# Nanobody design against a PriB/PriC domain protein

The target was the primosomal replication protein PriB/PriC domain protein from Enterobacterales.

Target sequence: MSQTQRAILQALYDDYVQAEHAVLKGRSITLNGQSMTMENLAEIRKGREQLARQLQDLTGRRPLYRTARFS

Starting nanobody, numbered sequentially: QVQLVETGGGLVQAGGSLRLSCAASGSTLSSQPMGWFRQAPGKEREFVATISWIGDNTYYADSVKGRFTISRDNGKNMVYLQMHSLKPEDTAIYYCAAIGFSIGGVGSWSFYWGQGTQVTVSS

Predicted complex (target, then binder):
């Protein structure tokens, strides 16, 4: 398993988690060069879920999203 | 468009310290994670450190943990790599990178690379 892939996925995942939190609080945030608001919540969640799945596949560990703050 | 320029490389004695800087210009980089990578002669480019864009979440290769620190200054569009306790094995070209992500399909990431800066650690 590549330390590189894990580090990339974790950094991206953290950003998608924080973007989700921001828009749920009614804020606007730029992510990947795109302005995101509550209207983009489904897209943000899709990105977070894709990154969580890739992290699980790579490490064999359960993603942080299974804590109470997701879903 | 994004342009990444690394500075701060050079020759340093083993055990020494060096600080690398990465200046971002053009389009906003404050919307993506950033990283430092390095490539020694005859080896593949390898991960050194990453930092998330929104938070201060940092990740390090095992070989540099406790010796290197990645940080960013959002007001100046700068990313830094502070290096301490340098070893000859740290000799490499160091690259700054921005990390993009596309949701299409199963999701994929890509890099935008800087030009690189040489770090040479003599024994």

All structures and binding effects were computed rather than measured, and would need confirmation by experiment.

## Trial 1: S31Y

In the predictions, S31Y appeared to be neutral and was not kept. Binder S31, in CDR1, had lain against target T30, L31 and N32 and hydrogen-bonded to the backbone of N32 and G33. The much larger tyrosine gave up these contacts and settled against target Q18, A19 and I29, apparently trading one patch for another of similar value.

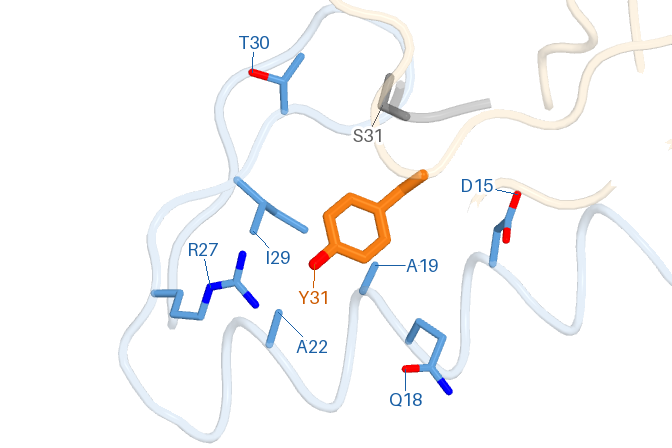
S31Y near target Q18, A19 and I29, with the old binder laid onto the new pose, the old side chain gray, the new one orange and target residues blue. In every panel, a dashed line is a polar contact in that particular model; the text counts only contacts that most of the models share.

## Trial 2: L29S/F101Y

The L29S/F101Y substitutions left predicted affinity about the same and were dropped. Binder position 29, in CDR1, had no stable contact with either side chain. In CDR3, Y101 retained the phenylalanine's packing against target L12 and Y16 and its backbone hydrogen bond to N32, but left L51 as the pose shifted. Its added hydroxyl found no partner.

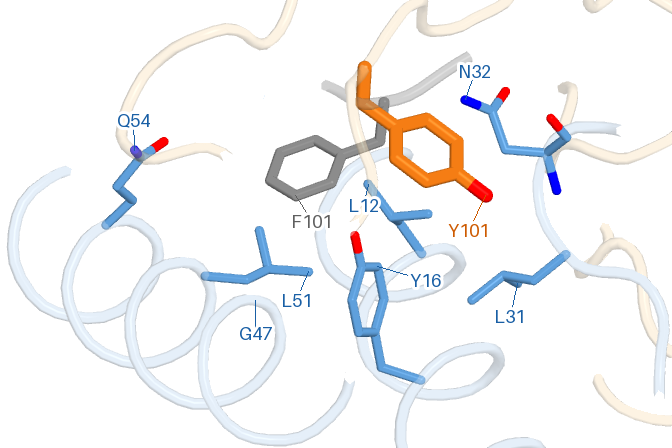
F101Y among target L12, Y16, N32 and L51.

## Trial 3: Y59L/V106A

As a result of Y59L/V106A, predicted affinity fell sharply, and the pair was discarded. Binder Y59, in CDR2, had rested on target Q10 and A11 and hydrogen-bonded to D14. Leucine, shorter and without a hydroxyl, reached only Q10, and binder I54 also lost its hold on target D15. In CDR3, A106 preserved the backbone bond to target Q54. The contacts therefore pointed to Y59L as the likelier cause, although it was not tested alone.

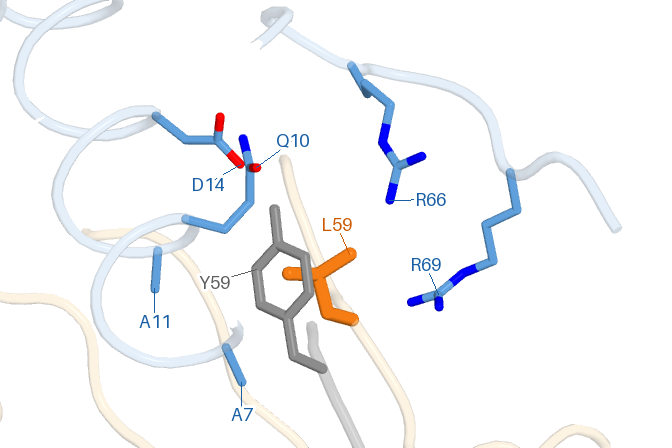
Y59L beside target Q10, A11 and D14.

## Trial 4: N57S

Were the binder to take on N57S, the predicted result would be an improvement in binding, and this design became the running best. In CDR2, N57 had simply leaned against target D14, whereas serine formed a hydrogen bond with it. The short side chain probably placed its hydroxyl well for the aspartate's carboxylate.

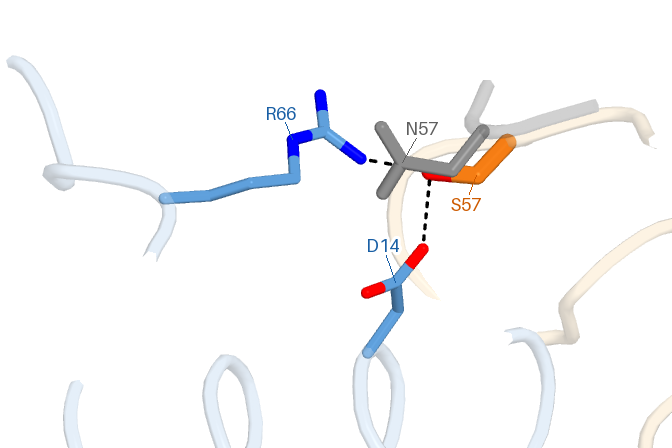
N57S with target D14 and R66.

## Trial 5: I99Q

According to the calculations, I99Q appeared to compromise binding severely, so it was not kept. Binder I99, in CDR3, had covered I8 and L12 on a target helix. Glutamine reached only I8, and binder I103 lost contact with target K46 and G47. A polar amide was probably a poor match for this hydrophobic patch.

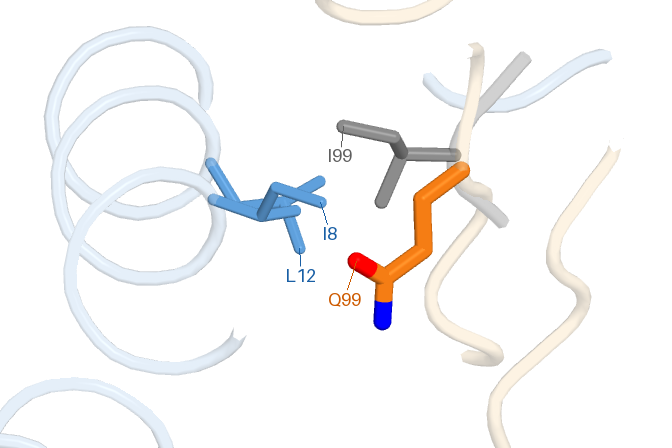
I99Q facing target I8 and L12.

## Trial 6: S57A/F101N

The S57A/F101N substitutions greatly reduced predicted affinity and were dropped. Binder A57 still touched target D14 but had no hydroxyl to bond with it. Binder N101 only grazed target N32, losing the backbone bond there and the ring's packing against L12, Y16 and L51. Uncovering that hydrophobic surface was plausibly the larger cost, but the effects could not be separated.

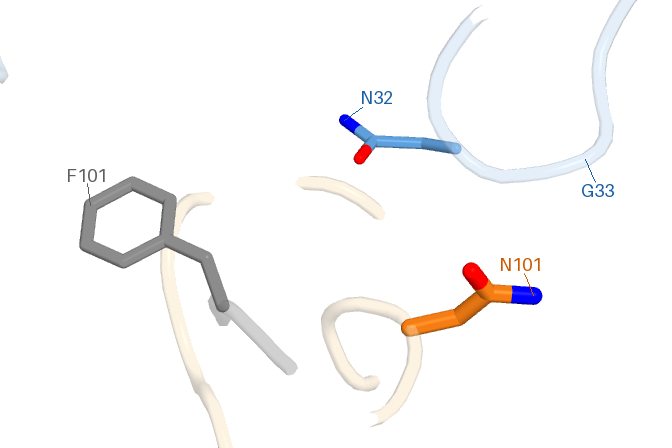
F101N near target N32 and G33, with the old binder laid onto the new pose.

## Trial 7: W53H/I99V

With W53H/I99V, computed affinity decreased steeply, and neither mutation was carried forward. In CDR2, H53 maintained the tryptophan's contacts with target D15 but lost its hydrogen bond to the backbone of T30. Binder V99, a carbon smaller than isoleucine, touched target I8 but no longer L12, and the pose shifted. Either side chain may have been too short for its site.

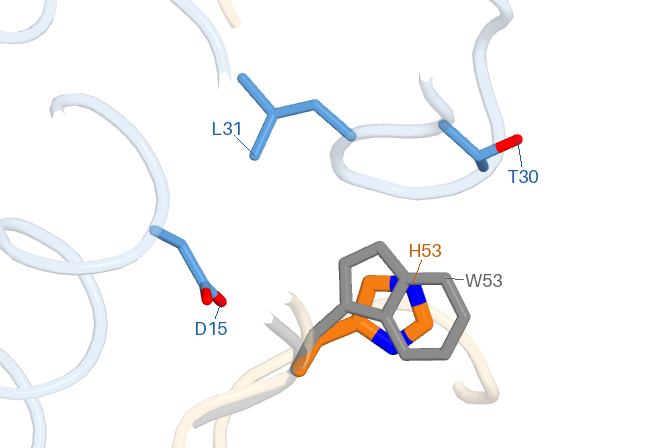
W53H with target D15, T30 and L31.

## Trial 8: S31V/P33F

Adopting S31V/P33F was predicted to bring a large loss of binding, and the pair was discarded. In CDR1, S31 had bonded to the backbone of target N32 and G33, while P33 had fitted against target A11 and L12. The mutant could not be placed reliably on the target, so its contacts were unknown. Crowding by phenylalanine and loss of the serine hydroxyl were both possible causes.

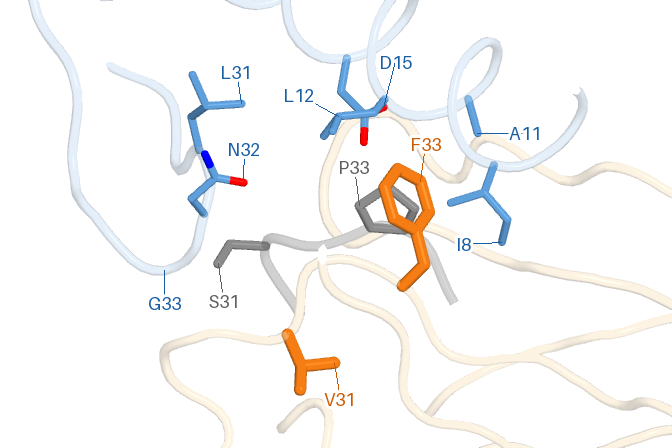
S31V/P33F with target A11, L12, L31, N32 and G33.

## Trial 9: W109S/F111V

In the model, W109S/F111V appeared to be neutral, leaving the running best unchanged. Binder W109, in CDR3, had spread over target I8, L9 and L12, and serine replaced this packing with a hydrogen bond to target Q5. Binder V111 still touched target I8, which framework F37 now also reached. These new contacts may have offset the missing rings and the loss of the bond between binder S57 and target D14.

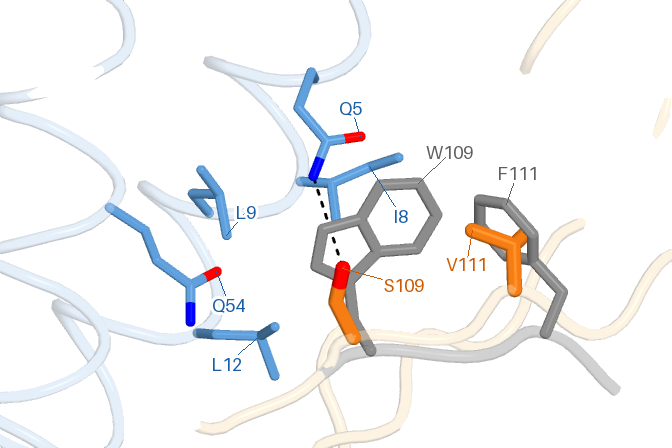
W109S/F111V with target Q5, I8, L9 and L12.

## Trial 10: Q32K/F101Y

The Q32K/F101Y substitutions enhanced predicted affinity and joined N57S in the running best. Binder Y101 kept the ring's contacts with target L12, Y16 and L51 and the backbone bond to N32, while adding a hydrogen bond to Q54. In CDR1, K32 gave up the glutamine's bond to target N32 and only brushed D15, N32 and G33.

Tyrosine seemed suited to a hydrophobic site with a polar rim. However, F101Y had been neutral alongside L29S, so the gain could be credited only to the pair.

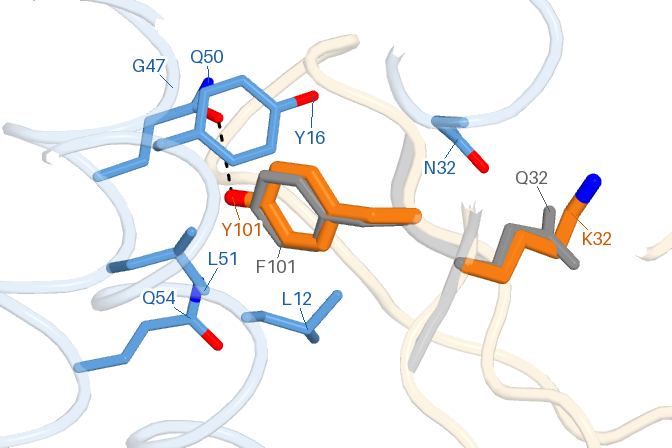
Q32K/F101Y with target L12, Y16, N32, L51 and Q54.

## Trial 11: S31I/W109L

As a result of S31I/W109L, modelled affinity dropped sharply, and the pair was not kept. Binder I31 retained the backbone-to-backbone bond with target N32 but lost the serine's other hydrogen bonds and its packing against L31 and N32. Binder L109 stayed on target I8 and L9 but left Q5, and binder I99 lost target L12. Because removing W109 had been tolerated in trial 9, the branched, nonpolar residue at 31 was the more likely, though unproven, cause.

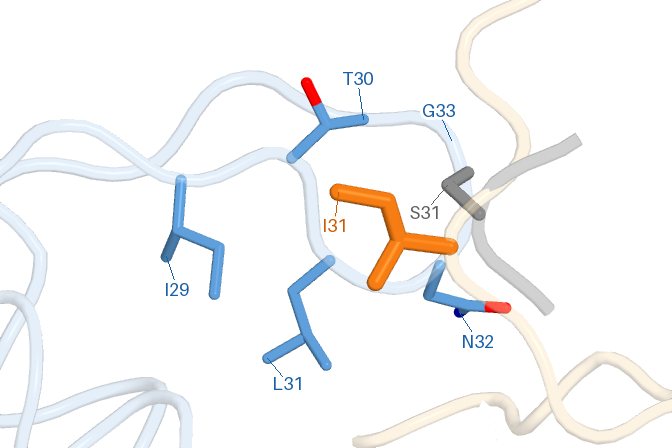
S31I beside target T30, L31, N32 and G33.

## Trial 12: S31Y/W109Y

Taking on S31Y/W109Y would, by prediction, weaken binding, so the running best stood. This time binder Y31 stayed along target T30 to G33, keeping the backbone-to-backbone bond with N32 but not the serine's other hydrogen bonds. Binder Y109 exchanged contact with target Q5 for L12, and binder V106 lost its bond to target Q54. The lost bonds may have contributed, but S31Y alone had been neutral in the starting design, and the cause remained uncertain.

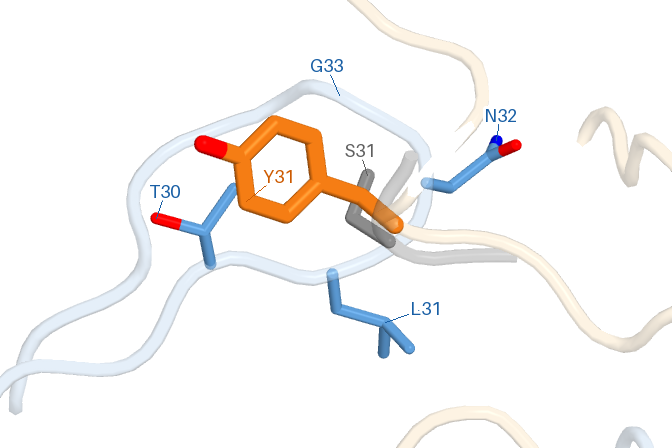
S31Y with target T30, L31, N32 and G33.

## Trial 13: P33V

Per the calculations, P33V appeared to be neutral and was not carried forward. Valine at this CDR1 position sat against target A11 and L12 just as proline had. A compact nonpolar side chain therefore seemed sufficient, with no particular need for the proline ring.

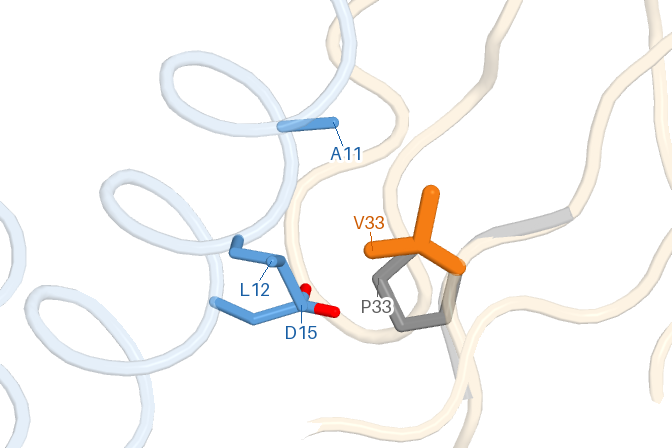
P33V near target A11, L12 and D15.

## Trial 14: V106G

The V106G substitution was neutral with respect to predicted affinity and was dropped. Binder V106 had bonded to target Q54 through its backbone, whereas glycine only skimmed Q50 and Q54. Neighbouring binder G105 also lost its bond to target Q50. This stretch of CDR3 apparently contributed little, which strengthened the suspicion that Y59L had caused the loss in trial 3.

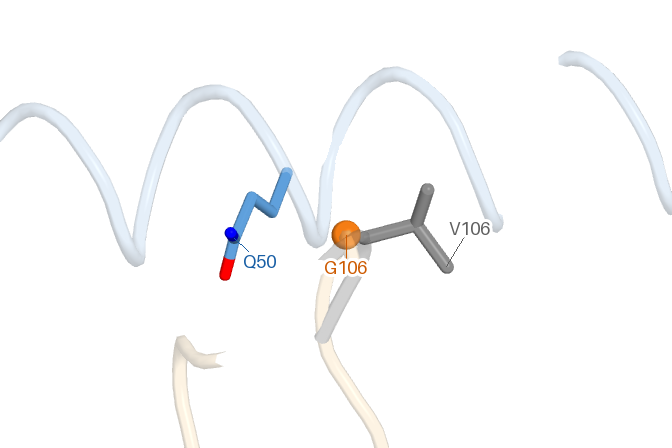
V106G near target Q50.

## Trial 15: D56G/S102D

With D56G/S102D, predicted affinity increased, and both mutations entered the running best. Neither binder position 56, in CDR2, nor 102, in CDR3, had a lasting target contact before or after. The only contact change was a loss of packing between binder S57 and target D14, so the contacts did not explain the gain. An effect on loop shape or charge distribution was possible.

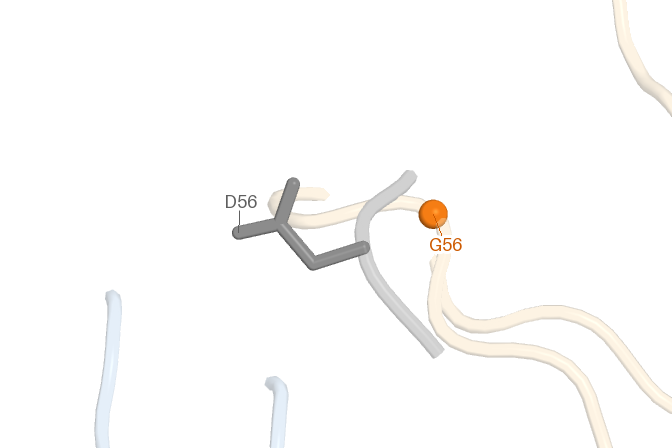
D56G, with the old binder laid onto the new pose and no target residue close enough to be drawn.

## Trial 16: T28S/I99P

Were the binder to carry T28S/I99P, the expected result would be a large loss of binding, and the pair was discarded. In CDR1, S28 lost only the threonine's faint contact with target G33. Binder P99 still touched target I8 and L12, but the pose shifted and binder S57 lost its bond to target D14. Proline restricts the backbone and lacks an amide hydrogen, so it may have distorted the base of CDR3 despite being nonpolar.

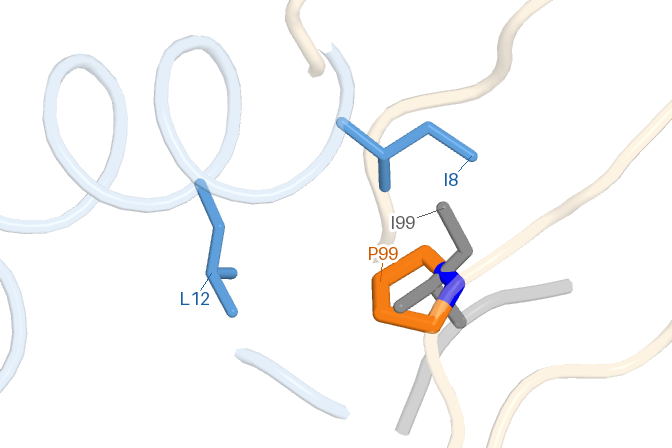
I99P facing target I8 and L12.

## Trial 17: Y101R/G105D

In the predictions, Y101R/G105D appeared to compromise binding heavily and was not kept. Binder R101 retained contact with target N32, Q50 and L51 but lost the tyrosine's packing against L12 and Y16 and its bond to Q54. Binder D105 lost the glycine's backbone bond to target Q50, and binder I103 came away from target K46 and G47. Since the bond from position 105 had been dispensable in trial 14, losing the aromatic ring was a plausible cause, though aspartate could also have disturbed the loop.

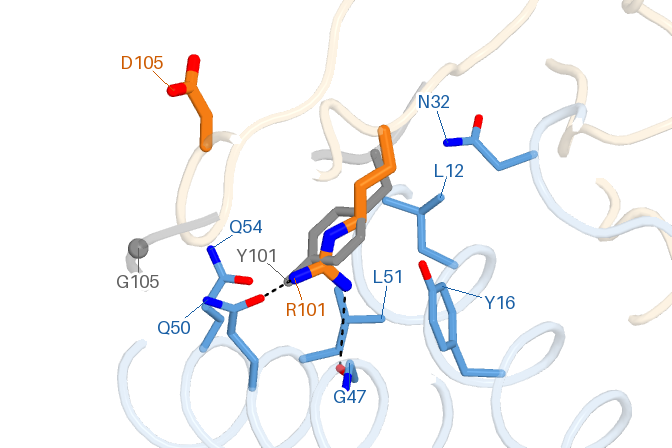
Y101R/G105D with target L12, Y16, Q50, L51 and Q54.

## Trial 18: P33L/W53N

The P33L/W53N substitutions strongly reduced computed affinity and were dropped. Binder L33 still lay against target A11 and L12, and binder N53 still bonded to target D15 and T30. Nearby, however, binder S31 lost its packing against target T30 and L31, and its backbone-to-backbone bond moved from N32 to G33. A bulkier residue at 33, or the missing indole at 53, may have displaced CDR1.

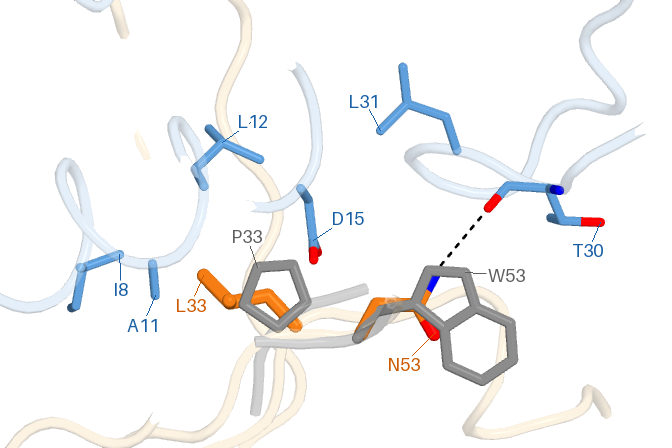
P33L/W53N with target A11, L12, D15, T30 and L31.

## The best design and what the target favored

The best design came from trial 15 and carried Q32K/D56G/N57S/F101Y/S102D. It was predicted to bind far better than the starting nanobody, with a confidently modelled interface.

Final sequence: QVQLVETGGGLVQAGGSLRLSCAASGSTLSSKPMGWFRQAPGKEREFVATISWIGGSTYYADSVKGRFTISRDNGKNMVYLQMHSLKPEDTAIYYCAAIGYDIGGVGSWSFYWGQGTQVTVSS

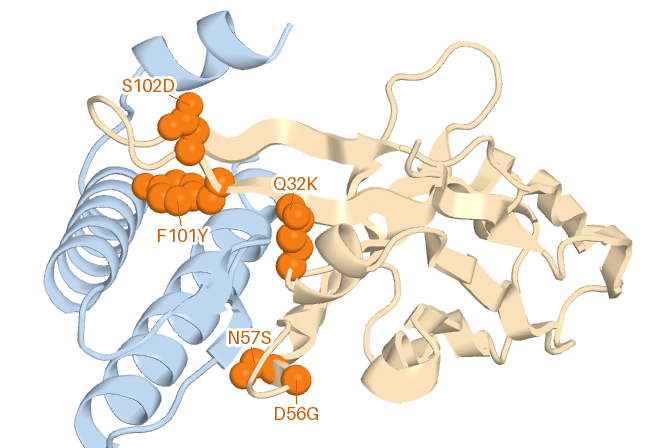
The whole final complex, with the target pale blue, the binder pale orange and side chains that differ from the start shown as orange spheres.

The predictions favored hydrophobic cover for target I8, L12, Y16 and L51. This came chiefly from isoleucine at binder position 99, where every replacement fared badly, and an aromatic ring at 101, where tyrosine could also bond to target Q50 and Q54. A compact nonpolar residue at binder position 33, proline or valine, suited target A11 and L12.

Around this core, the predictions favored hydroxyls at binder S57 and Y59 for target D14, and W53 bridging target D15 and T30. Serine at binder position 31 fitted the target's N32 and G33 backbone, and no larger residue improved on it. Binder F47, I54, D62 and I103 also contacted the target but were never mutated. Binder positions 106, 109 and 111 tolerated smaller side chains in some combinations, while the gain from G56 with D102 remained unexplained.

The clearest change to avoid was polar glutamine at binder position 99. The predictions also disfavored valine or proline there, non-aromatic residues at 53, 59 or 101, bulky residues at 33 and branched ones at 31, although each of these was tested only alongside another mutation.